Tuning a minibinder against a Ruminococcus protein-tyrosine-phosphatase

The target was a protein-tyrosine-phosphatase from Ruminococcus, or possibly one domain of it. The binding site consisted mostly of loops, with acidic, basic and aromatic side chains close together. All structures and binding effects described here were predicted by computer, and none was measured at the bench.

Target sequence: MIIDFHSHFLPCIDDGSKSAEMSLEMLKKMKGQNVDTVVATPHFYADENRIDDFLSNRENAYNSIKNEINNIGINVKLGAEVTYFQGISKADEIKKLTTEDTSILLLEFPFDKWDNSIIEEVDYLINKRKFTVLLAHLDRYISISENKKYIKKLVKMPLVVQINAGSILDSKRKKKTYSLIKKCDKIVLGSDCHNLTSRKPNLLDCRNLLSDDLGEKVISNIDIFSEEFLFNGGK

Starting binder, 80 residues: MEERIEELHERLDEIDERIHLRRNRKGELYLYFEYRGSELKIYLIDDNKLKIIIESNKSATEESYKDIKKIIREAIKFLK

Folding the sequences together gives this model.
Amino acid sequence: MIIDFHSHFLPCIDDGSKSAEMSLEMLKKMKGQNVDTVVATPHFYADENRIDDFLSNRENAYNSIKNEINNIGINVKLGAEVTYFQGISKADEIKKLTTEDTSILLLEFPFDKWDNSIIEEVDYLINKRKFTVLLAHLDRYISISENKKYIKKLVKMPLVVQINAGSILDSKRKKKTYSLIKKCDKIVLGSDCHNLTSRKPNLLDCRNLLSDDLGEKVISNIDIFSEEFLFNGGK
Amino acid sequence: MEERIEELHERLDEIDERIHLRRNRKGELYLYFEYRGSELKIYLIDDNKLKIIIESNKSATEESYKDIKKIIREAIKFLK
């Protein structure tokens, strides 16, 4: 089963899709790329969004296209891309932001120098709150050399790393991304798609390149784990 | 006005995908970028005016200012 764990296709809820029409075209492209299930992960920013408003907006956005989703024949799971904030591990209501029918929390870090508090917050989420932490596009942060020690700590924790397809497809980032993949115990892929142009659905090209560079067994192992993770690994 | 800042976001996203389009609690759209101790916010006040806010902490570097300058330059070009 081919799963896209990170996407912004829901209409008019964040900086992704701007219309129902764009959303449906994005989903058709994913289906044409053999994606069986896509997780909708609209941005949640605690300093800008109230959780109840976010959940209502997400439900409305999904309902506005759900009949057409059925016609396309792609499965949708509703989730969120939750931007890290200090104190996130103690915020009770973030339990409402996990991927539908799972304990998976997709967590996005700041594009800044980190400190040890990130490790402490993630540890608390995993061990005290019992979340299944999924680290959003960890590949994106390897360019910040000061964070390398924290990335090393994170990949040794009992969590899952989501790798962006674009970082594999970008010749300037591919080598470091492969190095990160080799250090990770468990990975999943996501397009992080936002539109039909600069940040389009791209999982097929990514998977072909991964297969060519690292072998078909790497892709089959990702697919086997991804299915177990999404459908058996939650609650 | 929302279409115009969305268009600006698309142009800037081609330059740097780390630029996000966010909505604050007052309902205002703004462009957000952060990198290595620096934070950039851009609001479109009207079709011809930008409000630009830059905040930096002790860890800000020349590298973060370089990226911010490039983004601002492109945003100004967008106004024409």

The binder met this site with its first helix, two strands and nearby loops. Each trial mutated the parent sequence, meaning the best binder so far, and was compared with it.

1. Glu6Tyr/Glu10Leu/Arg22Phe changed three charged residues. Glu6 and Glu10, in the first helix, lay against target Lys18, with Glu10 forming a salt bridge. Arg22, on the first strand, rested on target Tyr45 and paired with Asp47 and Glu48. The variant ranked lower and could not be placed reliably on the target. Losing three salt bridges was a plausible cause, though no single mutation could be blamed.

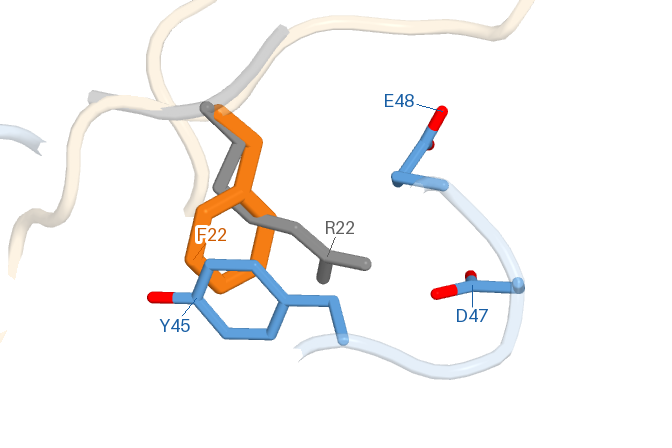
Arg22Phe overlaid on the parent pose near target Tyr45, Asp47 and Glu48, with the old side chain gray, the new one orange and the target's residues blue. In every panel, a dashed line is a polar contact in that particular model; the text follows the consensus of the predictions, so the two can differ.

2. Glu14Ala/Arg22Phe altered a helix residue that only grazed target Ser198, along with the same arginine bridging Asp47 and Glu48. This pair also ranked lower, with no dependable binding mode. Suspicion fell on the shared Arg22Phe, since phenylalanine might pack against a tyrosine but cannot complement two carboxylates.

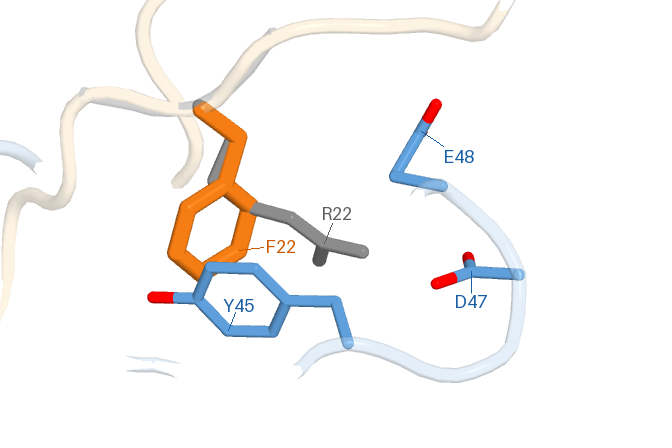
Arg22Phe superimposed on the parent pose beside target Tyr45, Asp47 and Glu48.

3. In Glu6Ile/Glu17Arg/Tyr35Gln, the original residues touched target Lys18 (Glu6), formed salt bridges from a loop to target Arg140 and Arg173 (Glu17), and leaned from the second strand onto target Ile144 (Tyr35). The combination was predicted to destabilize the complex, and its placement was uncertain. Putting an arginine among the target's arginines seemed the likeliest problem.

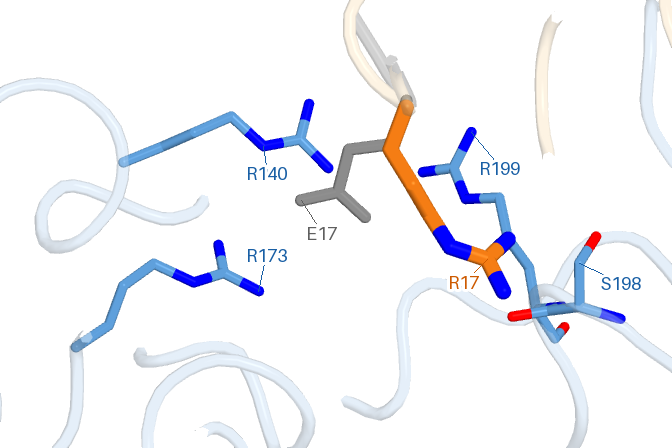
Glu17Arg overlaid on the parent pose, with target Arg140, Arg173 and Arg199.

4. Tyr30Asp/Glu34Asp/Arg36Asn covered the second strand and the following loop. Tyr30 hydrogen-bonded to target Glu48, while Glu34 lay against target Pro110 and Phe111 and bonded to the latter's backbone. Arg36 made a backbone hydrogen bond with Phe111 and a salt bridge with target Glu146. The result ranked lower and gave no trustworthy pose. The shorter side chains may have lacked reach, and Asp30 may have repelled Glu48.

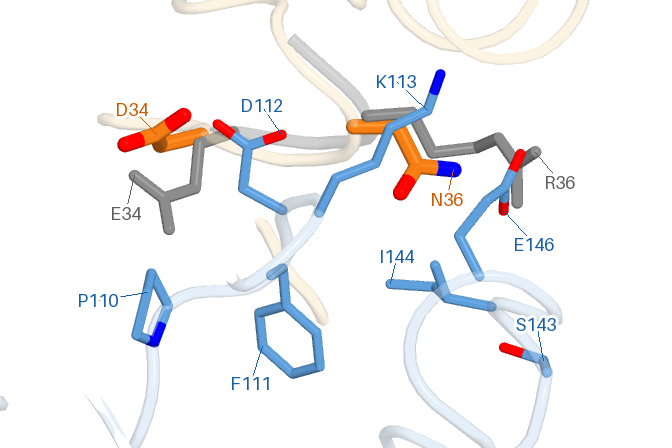
Glu34Asp and Arg36Asn superimposed on the parent pose near target Pro110, Phe111 and Glu146.

5. Arg36Tyr changed only the loop residue bonded to target Phe111 and Glu146. The ranking stayed about level. Tyrosine packed against target Lys113 and hydrogen-bonded to Glu146, perhaps offsetting losses that included binder Glu17's salt bridge to Arg140. Position 36 apparently did not need a positive charge, and Arg36 remained in the parent.

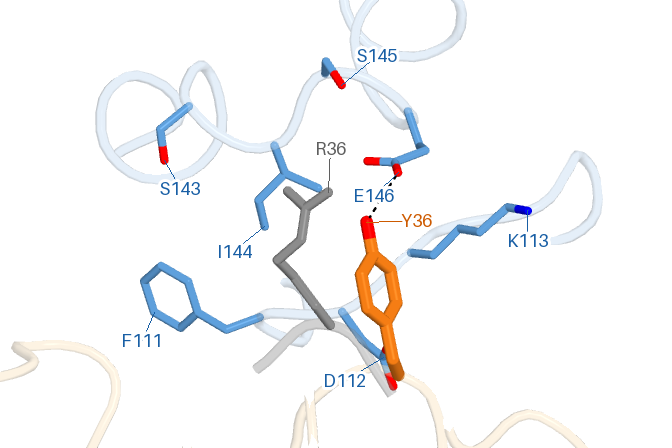
Arg36Tyr with target Phe111, Lys113 and Glu146.

6. Glu10Asp shortened the helix residue that packed and paired with target Lys18. It was predicted to leave stability essentially unchanged and was not kept. Aspartate gave up the packing but preserved the salt bridge, so the extra length seemed to matter little.

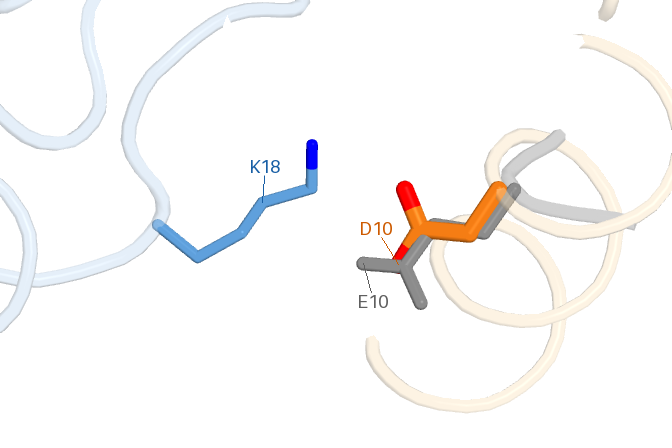
Glu10Asp next to target Lys18.

7. His20Arg/Arg36Val combined a first-strand mutation with another at position 36. His20 had only brushed target Asp15, His43, Tyr45, Glu108 and Phe111, and Arg36 held its bonds to Phe111 and Glu146. The variant ranked far higher and became the parent sequence. Arg20 hydrogen-bonded to Tyr45 and formed a salt bridge with Glu108, despite lying near the like charge of target Arg140. Val36 kept the backbone bond and packed against target Lys113 and Ile144. Longer polar reach at one position and compact nonpolar packing at the other could both have helped.

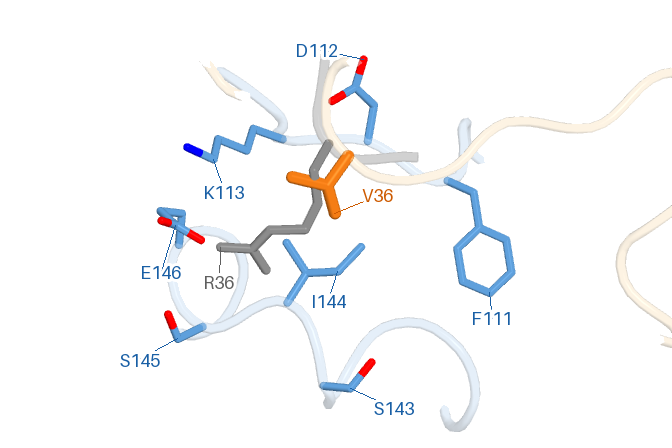
Arg36Val among target Phe111, Lys113, Ile144 and Glu146.

8. Glu17Ala/Ser59Ala trimmed two loop residues. In this parent, Glu17 paired with target Arg173 and Arg199, and Ser59 touched target Lys113. The double mutant ranked lower. Neither alanine kept a steady contact, the binder shifted, and its Asp13 lost a hydrogen bond to target Ser198. Despite some new contacts elsewhere, removing an acid from this basic patch was the probable cost.

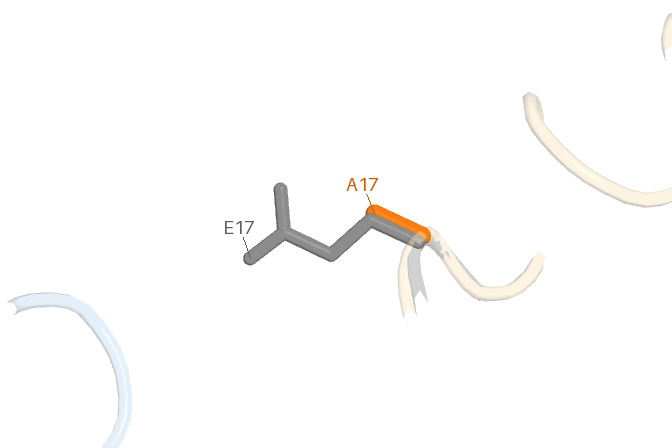
Glu17Ala with the earlier binder laid onto the new pose, and no target residue near enough to draw.

9. Arg20Met replaced the arginine bonded to target Tyr45 and Glu108 with a long, uncharged side chain. This was predicted to destabilize the complex. Methionine packed on Tyr45 but made neither polar bond. As a lone mutation, it suggested that arginine's charged tip was worth more than any repulsion from target Arg140.

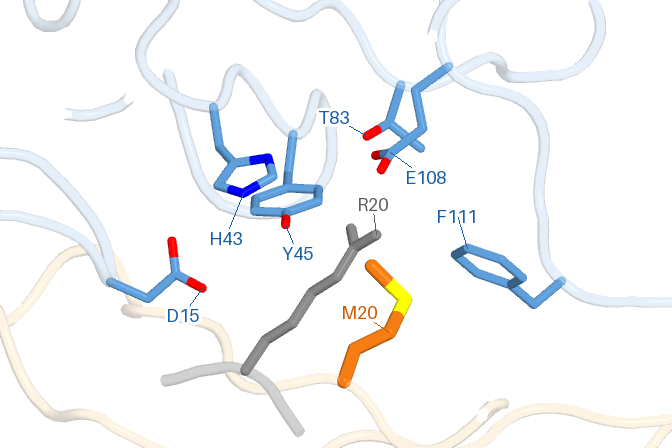
Arg20Met with target His43, Tyr45, Glu108 and Phe111.

10. Glu14Ala, this time alone, removed a helix carboxylate that scarcely reached target Ser198. It ranked higher and was carried forward. Alanine made just as little contact, but binder Glu17 regained its salt bridge to target Arg140. Alanine's preference for helices, or less negative charge near Glu17, might explain the gain. The result also pointed further toward Arg22Phe as the liability in trial 2, although the parent differed.

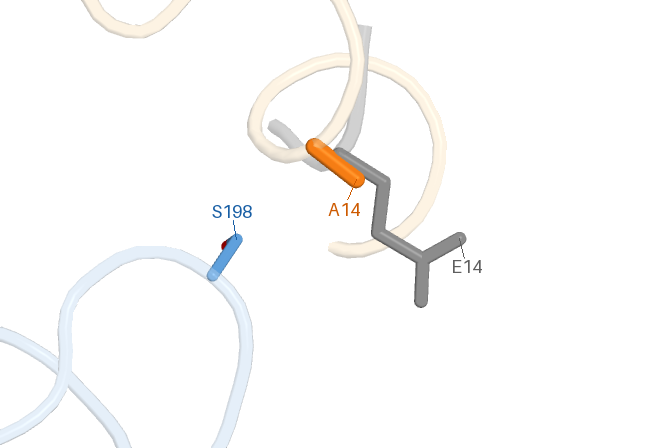
Glu14Ala beside target Ser198.

11. Glu10Leu made a helix position nonpolar where, in the current parent, the glutamate only skimmed target Thr197. The two sequences ranked about equally, so Glu10 stayed. Leucine lightly touched target Asn195, Thr197 and Ser198, which suggested a tolerant position at the rim of the interface.

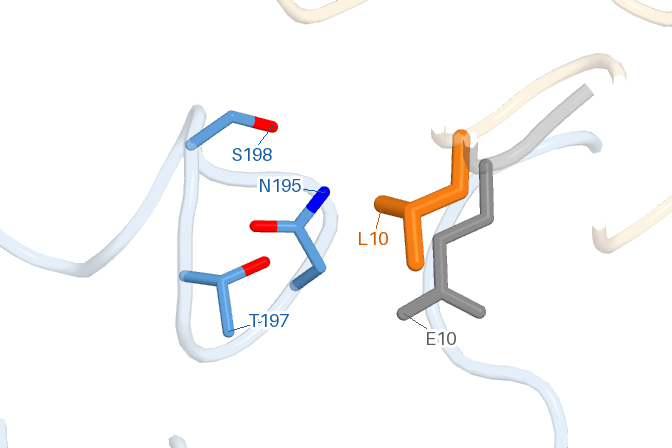
Glu10Leu near target Asn195, Thr197 and Ser198.

12. Glu17Phe/Arg25Leu/Glu34Asp touched three separate patches. Glu17 paired with target Arg140, Arg173 and Arg199. Arg25, in a loop, bonded to the backbone of target Ala46 and Asp47, and Glu34 to that of Phe111. The variant ranked far lower, with no credible pose. Phenylalanine and leucine could not supply those side-chain bonds, and aspartate may have been too short, but their separate effects were unknown.

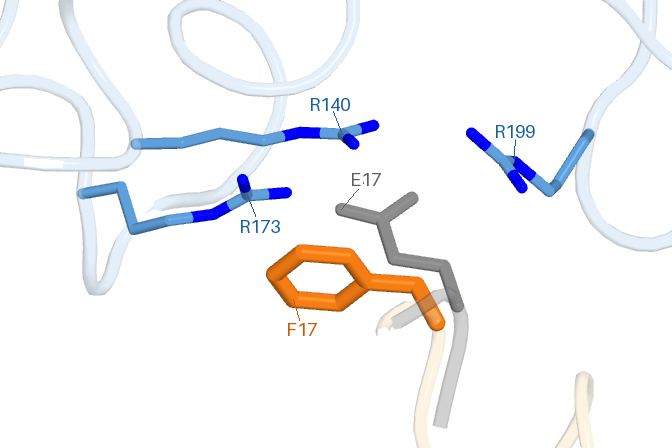
Glu17Phe with target Arg140, Arg173 and Arg199.

13. Arg20Leu/Leu21Tyr changed neighbors on the first strand. Arg20 engaged target Tyr45 and Glu108, while Leu21 hydrogen-bonded through its backbone to target Asp15. A large destabilization of the complex was predicted. Leu20 merely packed against Tyr45 and Tyr21 against Asp15, and binder Glu17 lost its bridge to Arg140. As with methionine, nonpolar contact seemed a poor substitute for arginine's bonds, though Tyr21 may have added to the damage.

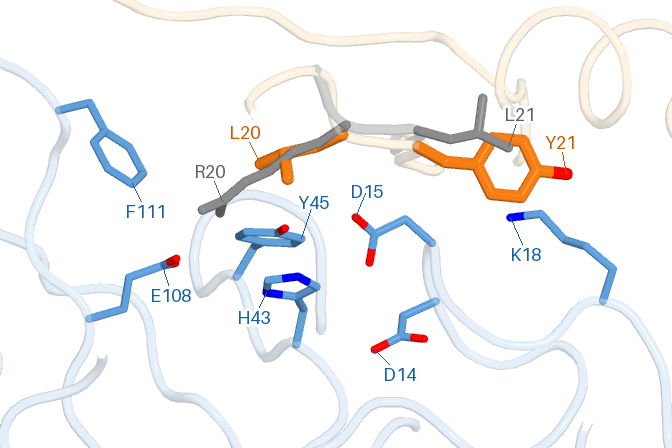
Arg20Leu and Leu21Tyr near target Asp15, Tyr45 and Glu108.

14. Arg20Trp/Arg22Ser exchanged two first-strand arginines, one paired with target Glu108 and the other with Asp47 and Glu48, both also contacting Tyr45. The variant ranked much lower and its position on the target was unresolved. It had probably lost the charge complementarity of this whole acidic patch, and tryptophan's bulk may not have fitted.

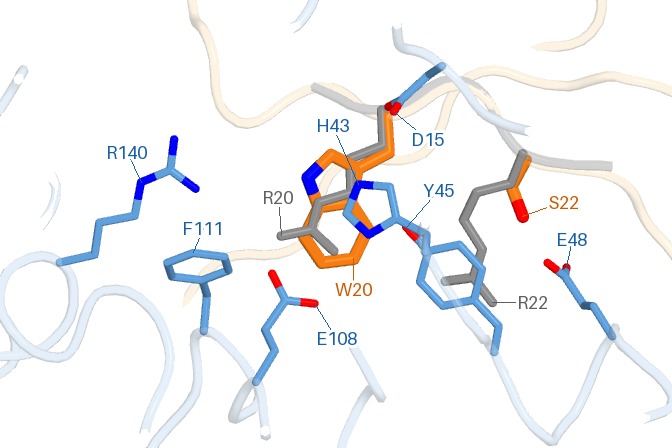
Arg20Trp and Arg22Ser overlaid on the parent pose, with target Tyr45, Glu48 and Glu108.

15. Arg23Lys/Glu34Gln/Tyr35Gln altered both strands. Arg23 hardly touched target Glu48, Glu34 packed on Phe111 and bonded to its backbone, and Tyr35 rested on Ile144. Together the mutations were predicted to stabilize the complex, and they were kept. Lys23 remained peripheral. Gln34 retained the hydrogen bond and packed against both Pro110 and Phe111, while Gln35 also lay on Phe111. Binder Val36 lost its backbone bond but gained contact with target Asp112. Neutral side chains may have suited this largely nonpolar patch, although no mutation could be credited alone.

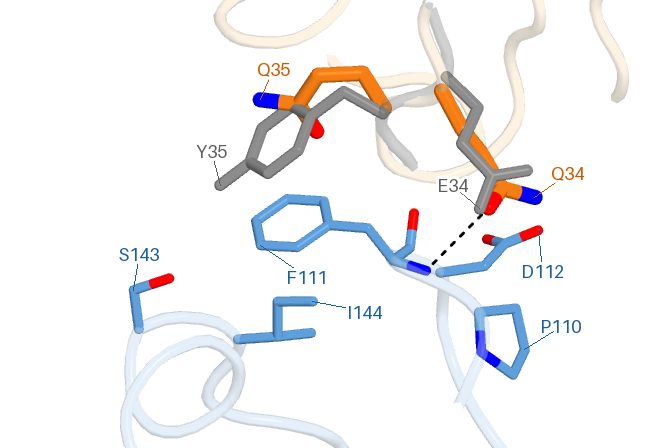
Glu34Gln and Tyr35Gln beside target Pro110, Phe111 and Ile144.

The best design carried Glu14Ala/His20Arg/Arg23Lys/Glu34Gln/Tyr35Gln/Arg36Val. It ranked far higher than the starting binder, and its interface was predicted with confidence.

Final sequence: MEERIEELHERLDAIDERIRLRKNRKGELYLYFQQVGSELKIYLIDDNKLKIIIESNKSATEESYKDIKKIIREAIKFLK

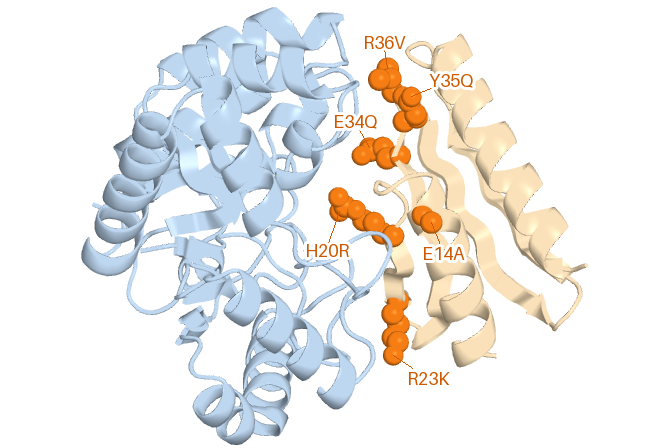
The final complex, with the target pale blue, the binder pale orange and the side chains that differ from the start as orange spheres.

Overall, the predictions favored matching each charged patch of this target. The clearest case was arginine at binder position 20, reaching target Tyr45 and Glu108. Binder Arg22, Arg25 and Tyr30 covered the loop around target Asp47 and Glu48, while acidic Asp13 and Glu17 faced the basic patch of Arg140, Arg173 and Arg199. Around target Pro110, Phe111 and Ile144, the favored combination was neutral, with glutamines at 34 and 35 and valine at 36. Alanine was preferred to glutamate at 14, and position 10 accepted either an acid or leucine.

The predictions argued against nonpolar residues at 20, removing the positive charge at 22, removing or reversing the negative charge at 17, and shortening 34 to aspartate. The last three warnings were less certain, because those mutations were only tried alongside others.